# Mutational analysis of a minibinder against a YkgJ family protein

The target was a YkgJ family cysteine cluster protein from Alphaproteobacteria.

Target sequence: MSAPDSNSALAEAAALAESRVVGGRSCGACTLCCKVVAVAEFEKPPGVWCPHCIRGKGCGIYAKRPSDCRIFYCEWMLEKGLGPEWKPERAKFALVMGEGGHLTAFVDPGYPAAWRGAPYYAAFRKLAAERVITIRIGTKVIVVLPDREIDLGHVGPDESVRLEPGPDGRIVAHKVPRAEA

Starting binder sequence: MTPREKRFINLLKELIEKFEKDREKRGNSYDAQLWNEQEKNMIWFLIRLINGEFPELKEELKKYMHF

Structure prediction before any mutation:
Amino acid sequence: MSAPDSNSALAEAAALAESRVVGGRSCGACTLCCKVVAVAEFEKPPGVWCPHCIRGKGCGIYAKRPSDCRIFYCEWMLEKGLGPEWKPERAKFALVMGEGGHLTAFVDPGYPAAWRGAPYYAAFRKLAAERVITIRIGTKVIVVLPDREIDLGHVGPDESVRLEPGPDGRIVAHKVPRAEA
Amino acid sequence: MTPREKRFINLLKELIEKFEKDREKRGNSYDAQLWNEQEKNMIWFLIRLINGEFPELKEELKKYMHF
Repeated sequence: MSAPDSNSALAEAAALAESRVVGGRSCGACTLCCKVVAVAEFEKPPGVWCPHCIRGKGCGIYAKRPSDCRIFYCEWMLEKGLGPEWKPERAKFALVMGEGGHLTAFVDPGYPAAWRGAPYYAAFRKLAAERVITIRIGTKVIVVLPDREIDLGHVGPDESVRLEPGPDGRIVAHKVPRAEA
Repeated sequence: MTPREKRFINLLKELIEKFEKDREKRGNSYDAQLWNEQEKNMIWFLIRLINGEFPELKEELKKYMHF
């Protein structure tokens, strides 16, 4: 009868995460995380549509989501400066902020070029002046810089992406072994 | 740390431990990469959440930022 501390802490974290959602926002009919989020309770691997996803309607069990789905929100849900065009169902990618303020766009592989259209590409180029911008399409990785892109191809699970100043002071990006990252 | 802070740090430790074990079992495949990426997203989200709620834990959280 005991793992209540872990379950209770998960519930506390989920409530805290929900409290950080921009007022008035909800996922609504957005289903992108239903594809990209792993859900152990349902044995759903990442990258495969969740059985509870109702196409065009959203999560069919939203109010009763497992904790795995409740302690994750895309940046659109958390950052009011991102307008409605950034909602993942419209943009076809979910923005996620990671270490150091790095932003990653997790692109729906069914719409691999969606991030290149207006207004997203220009916005990514501007954001690249101040933070790392990474585009992920499955295991493919593209780093967006203010003046160019660096296409790294497929990045394996034992690899990571390293960015560093090059000889001329411009940022370079390359794959490195994860142990060296 | 307060009891509430300890509960959040323990949750983070437990998830990292679980995900490290899961990674060892998966090996290196396309599906493994997608699992690994989602687990990384969850860990960094939780770190951000704890750091925002408990700014005083910033140094303690550094222990887990290599995941």

All structures and binding outcomes described here were computational predictions, and none was measured experimentally.

## 1. D22R

D22R, in the binder's first helix, left predicted affinity about the same as that of the starting design. The aspartate had no stable contact with the target, and the longer arginine only grazed target A40 and D68, forming no salt bridge. The starting design remained the current lead.

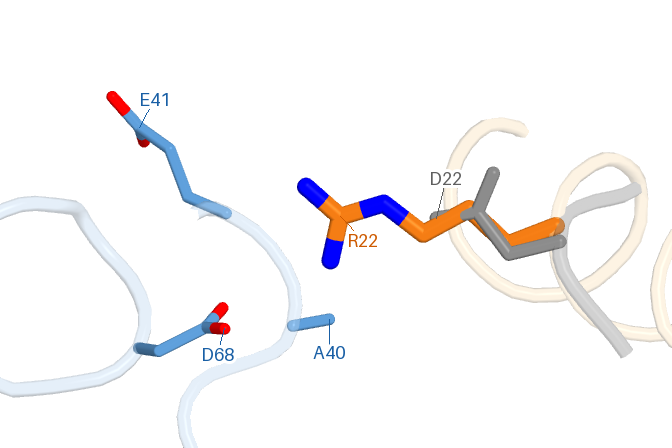
D22R near target A40, E41 and D68, with the old side chain in gray, the new one in orange and target residues in blue. These views use one predicted model apiece and draw its polar contacts as dashes; some don't hold up in repeat predictions, and the text doesn't count them.

## 2. R23W+W35D

R23W+W35D performed on a par with the current lead in silico and was not adopted. In helix 1, W23 lay against target R178, removing a close pairing of positive charges. In helix 2, D35 gave up the tryptophan's contacts with target A38, K44 and P45, while binder K40 gained a salt bridge to target E99. Gains and losses may have cancelled, although neither mutation was examined alone.

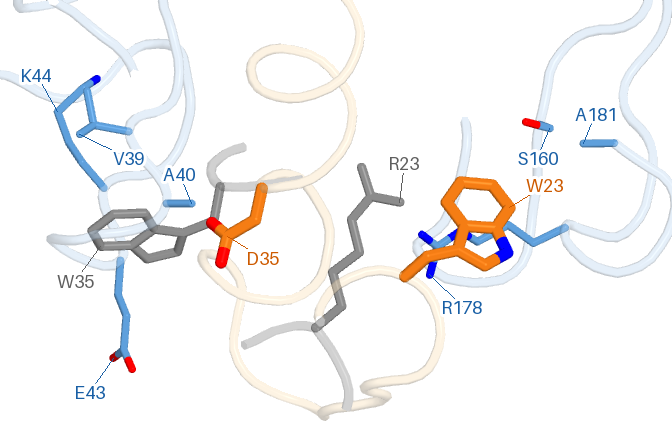
R23W+W35D with target V39, A40, E43, K44 and R178.

## 3. L15D

L15D was predicted to impair binding severely and was discarded. The helix 1 leucine had only brushed target I71, yet the variant could not be placed reliably on the target. So marginal a contact did not explain the loss. The leucine may instead have supported the binder's fold, which a partly buried charge would disturb.

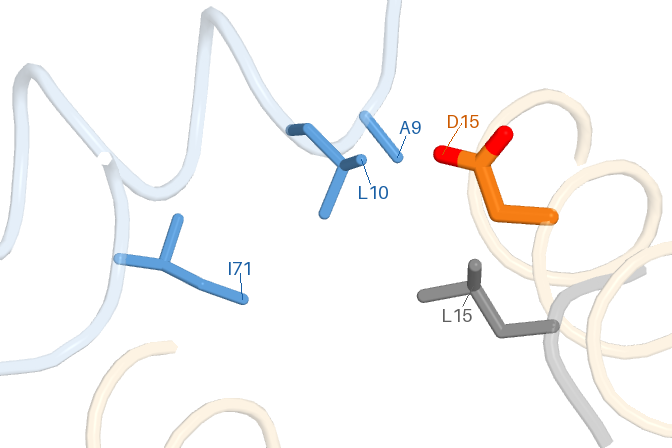
L15D with target A9, L10 and I71.

## 4. N36D

Predicted affinity was higher with N36D, which became the current lead. The helix 2 asparagine had made only a glancing contact with target P157, whereas the similarly sized aspartate formed a salt bridge with target R178. The backbone of binder G27 also gained a hydrogen bond to that arginine, suggesting that the new charge helped secure both helix 2 and the preceding loop.

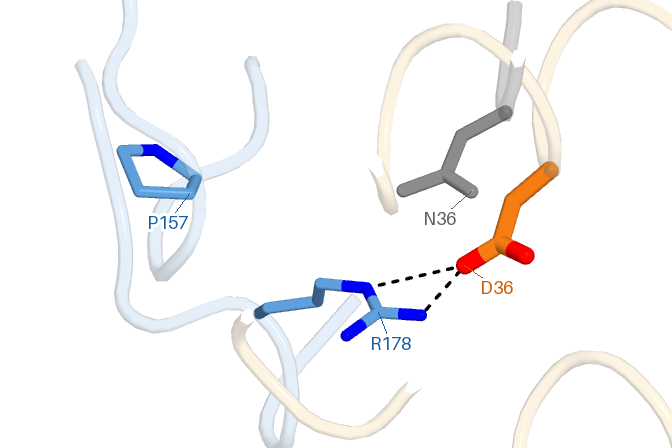
N36D beside target P157 and R178.

## 5. N28M+W44N

N28M+W44N underperformed the current lead in silico and was dropped. Binder loop position 28 stayed against target D158. In helix 2, N44 kept the tryptophan's contacts with target G98 and E99 and added hydrogen bonds to the backbone of target M97 and G98. These bonds may have been a poor substitute for a broad aromatic surface, but the methionine could also have contributed.

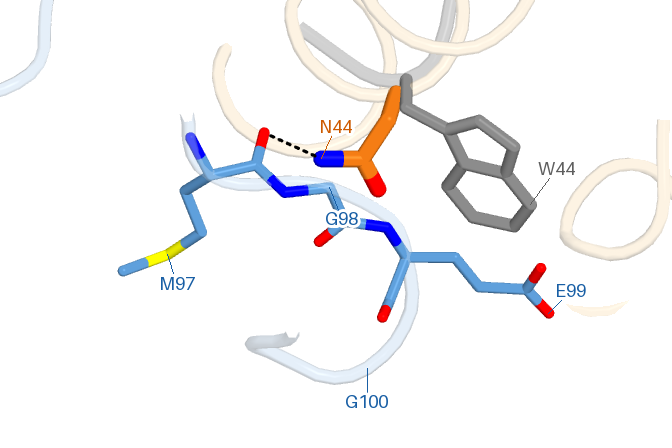
W44N with target M97, G98, E99 and G100.

## 6. R7F

With R7F, predicted affinity was lower, so the arginine was retained. This helix 1 residue had formed a salt bridge with target E12, while the phenylalanine rested against target P4, S8 and A9. Binder R4 picked up a salt bridge to target E12, but neither this nor the ring's contacts appeared to make up for the original pairing.

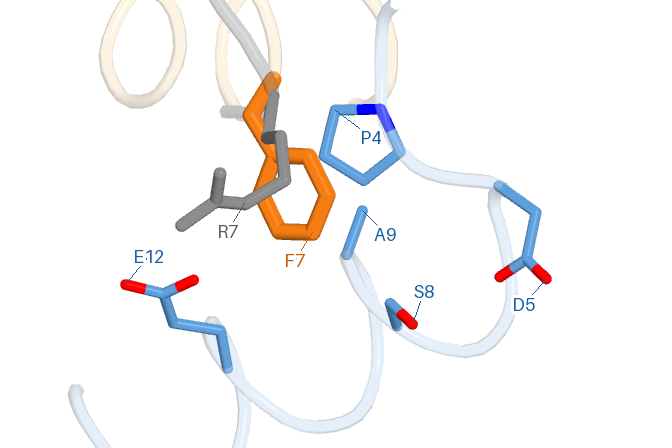
R7F with target P4, S8, A9 and E12.

## 7. E14H

E14H made no appreciable difference to predicted binding and was not kept. The helix 1 glutamate had hydrogen-bonded to target S6, whereas the histidine only skimmed target A3 and S6. That bond, near the target's N terminus, therefore seemed to contribute little.

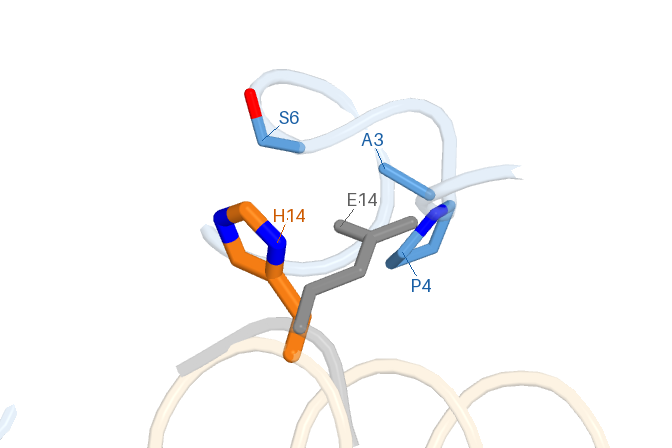
E14H near target A3, P4 and S6.

## 8. M42K

M42K was predicted to improve binding and joined N36D in the current lead. The helix 2 methionine had lain against target S67 and I71. The lysine contacted target D68 and F72, forming a salt bridge with the former and a hydrogen bond to the backbone of target A38. Lysine probably suited this site because its aliphatic stem preserved nonpolar contact while its amine engaged polar partners.

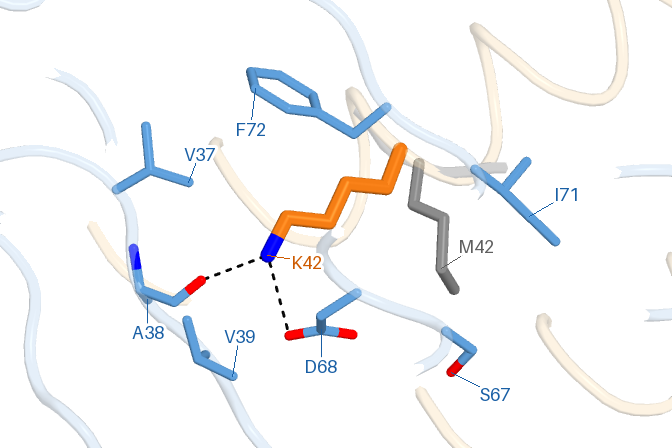
M42K with target A38, S67, D68, I71 and F72.

## 9. R23D

R23D roughly matched the current lead in silico and was not carried forward. The helix 1 arginine had been at the edge of contact with target R178, and the aspartate formed a salt bridge to it. Because binder D36 already paired with that residue, a second acidic partner may have been redundant.

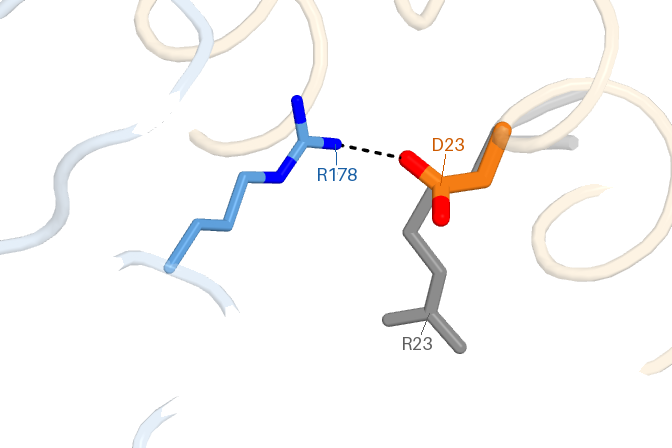
R23D beside target R178.

## 10. L46F+G52W

Predicted affinity was essentially unchanged by L46F+G52W, and both helix 2 mutations were set aside. Binder position 46 exchanged a contact with target I71 for one with A13. Binder W52 leaned against target R20, which the glycine had scarcely reached. The added aromatic bulk thus produced new contacts without an evident net benefit.

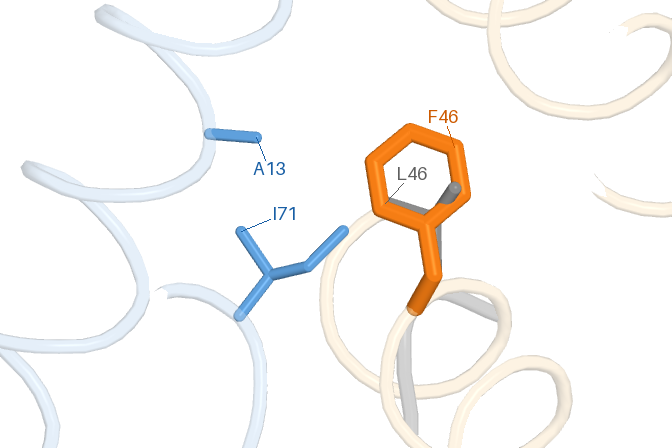
L46F with target A13 and I71.

## 11. D22R+Q33E

D22R+Q33E outperformed the current lead in silico, and both mutations were carried forward. In helix 2, E33 replaced the glutamine's hydrogen bond to target R136 with a salt bridge, stayed against target V155 and added contact with S160. In helix 1, R22 settled against target A40. D22R alone had been neutral, pointing to the new charge pair as the likelier cause, although that comparison used an earlier background.

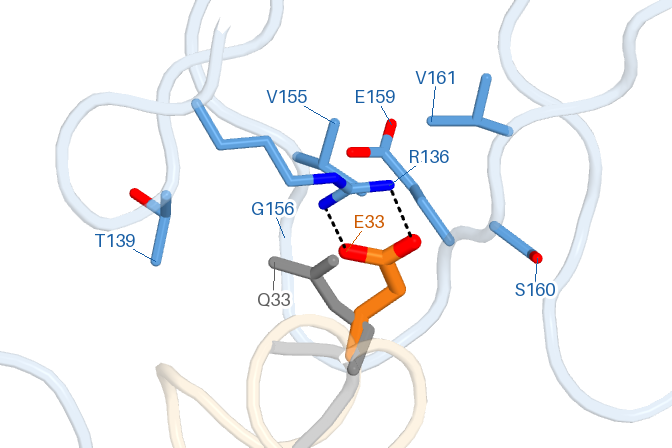
Q33E with target R136, V155 and S160.

## 12. E33W+E53D

E33W+E53D was predicted to impair binding and was rejected. Binder W33 spread across target R136, V155, S160 and V161 but could not form the glutamate's salt bridge. Farther along helix 2, D53 preserved both the contact with target L16 and the salt bridge to target R20. The lost charge at binder position 33 was the more plausible cause, though the mutations were not separated.

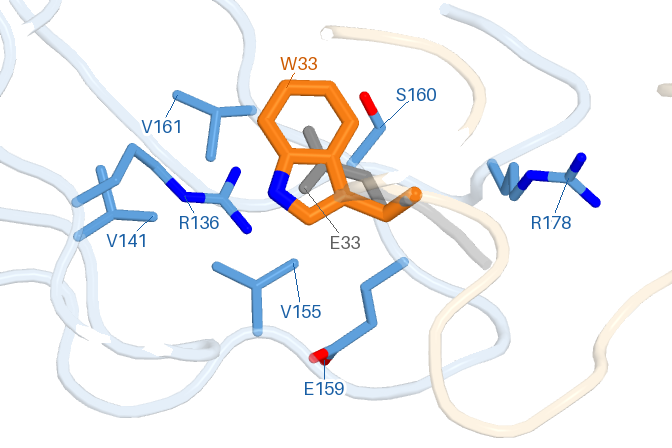
E33W with target R136, V155, S160 and V161.

## 13. Y30L

Y30L had little effect on predicted affinity, leaving the current lead in place. The tyrosine in the binder's loop had rested on target T139, while the leucine made only faint contacts with target T139, V155, G156 and P157. The aromatic ring appeared dispensable here.

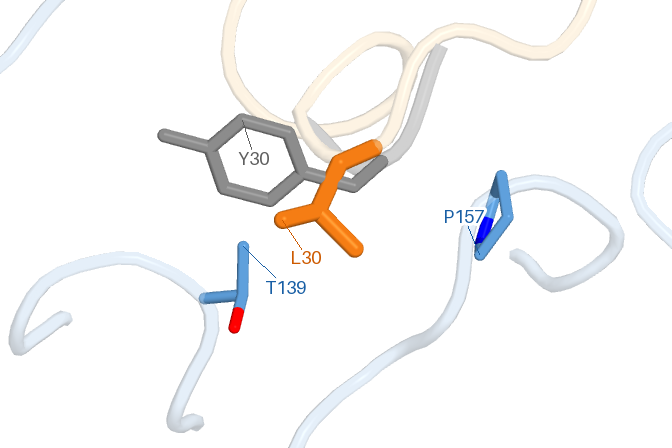
Y30L near target T139 and P157.

## 14. F45R

In silico, F45R was comparable to the current lead and was not adopted. The helix 2 phenylalanine had contacted target A17, I71, F72 and L78. The arginine retained target I71 and L78 and hydrogen-bonded to the backbone of the former. Meanwhile, binder R48 traded its salt bridge with target E75 for hydrogen bonds to the backbone of target M97 and G98. The new bonds may have offset the lost interactions.

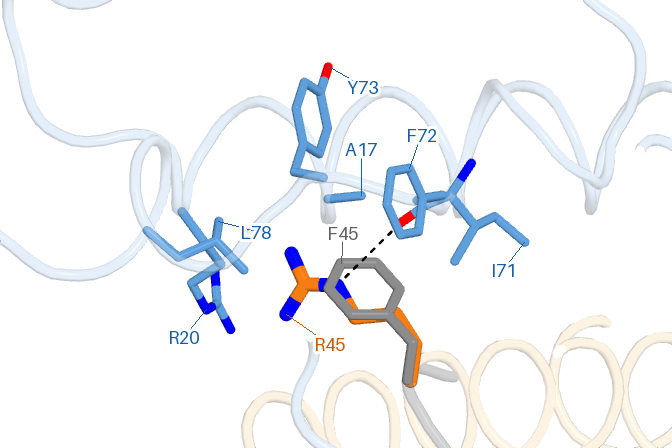
F45R with target A17, I71, F72 and L78.

## 15. E33D+E37M

E33D+E37M left predicted binding much as it was, and neither helix 2 mutation was retained. Binder D33 maintained the salt bridge to target R136 and added a hydrogen bond to target S160. Binder M37 stayed against target F106 and R136 but lost the glutamate's salt bridge. One acidic partner for that arginine may have sufficed in this combination.

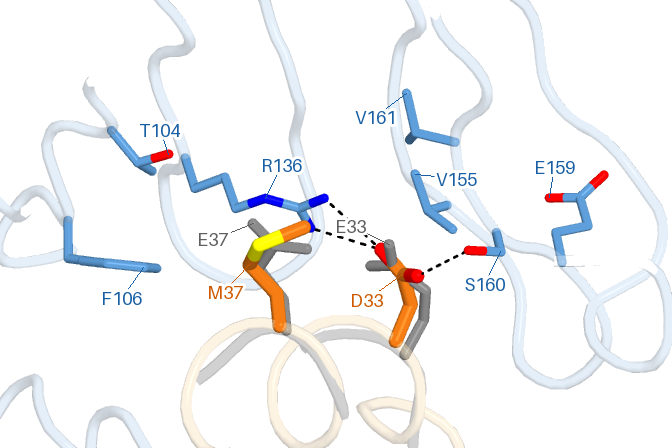
E33D+E37M with target F106, R136, V155 and S160.

## 16. K42I

Predicted affinity was far lower with K42I, so the lysine stayed. The isoleucine contacted target D68 and I71 but offered neither the salt bridge to target D68 nor the hydrogen bond to the target A38 backbone. Binder Y30, L34 and W35 also lost contacts, although helix 1 gained some. Together with the earlier methionine, this result suggested that the site favored a long, positively charged side chain over a nonpolar one.

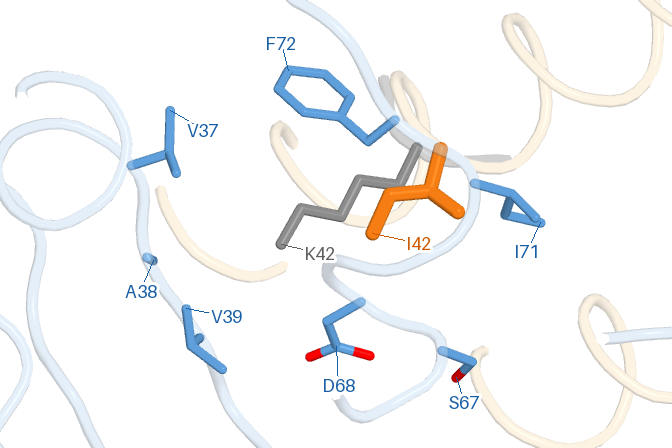
K42I with target A38, D68, I71 and F72.

## Final design and interface preferences

The best design carried D22R+Q33E+N36D+M42K. It outperformed the starting design by a wide margin in silico, and its interface was modelled with confidence.

Final binder sequence: MTPREKRFINLLKELIEKFEKRREKRGNSYDAELWDEQEKNKIWFLIRLINGEFPELKEELKKYMHF

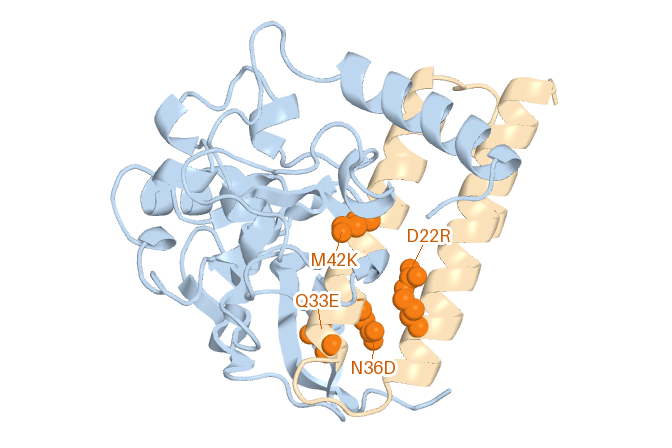
The final complex, with the target in pale blue, the binder in pale orange and side chains that differ from the start as orange spheres.

The predictions favored a binder whose second helix complemented the target's charges: lysine at 42 for target D68 and the A38 backbone, aspartate at 36 for target R178, and probably an acid at 33 for target R136. In helix 1, they preferred arginine at 7, facing target E12, to phenylalanine. Binder F8, L34, W35, W44, F45 and L49 supplied much of the modelled nonpolar contact, although position 45 tolerated arginine and several of the others were never varied.

The changes most clearly to be avoided were an acid at binder position 15 and a nonpolar residue at 42. Paired mutations argued more tentatively against tryptophan at 33 or a small polar residue at 44. Extra aromatic bulk at 46 and 52 and a second acid for target R178 brought no predicted gain. Overall, the predictions favored giving unpaired target charges a well-placed partner while preserving the binder's hydrophobic support.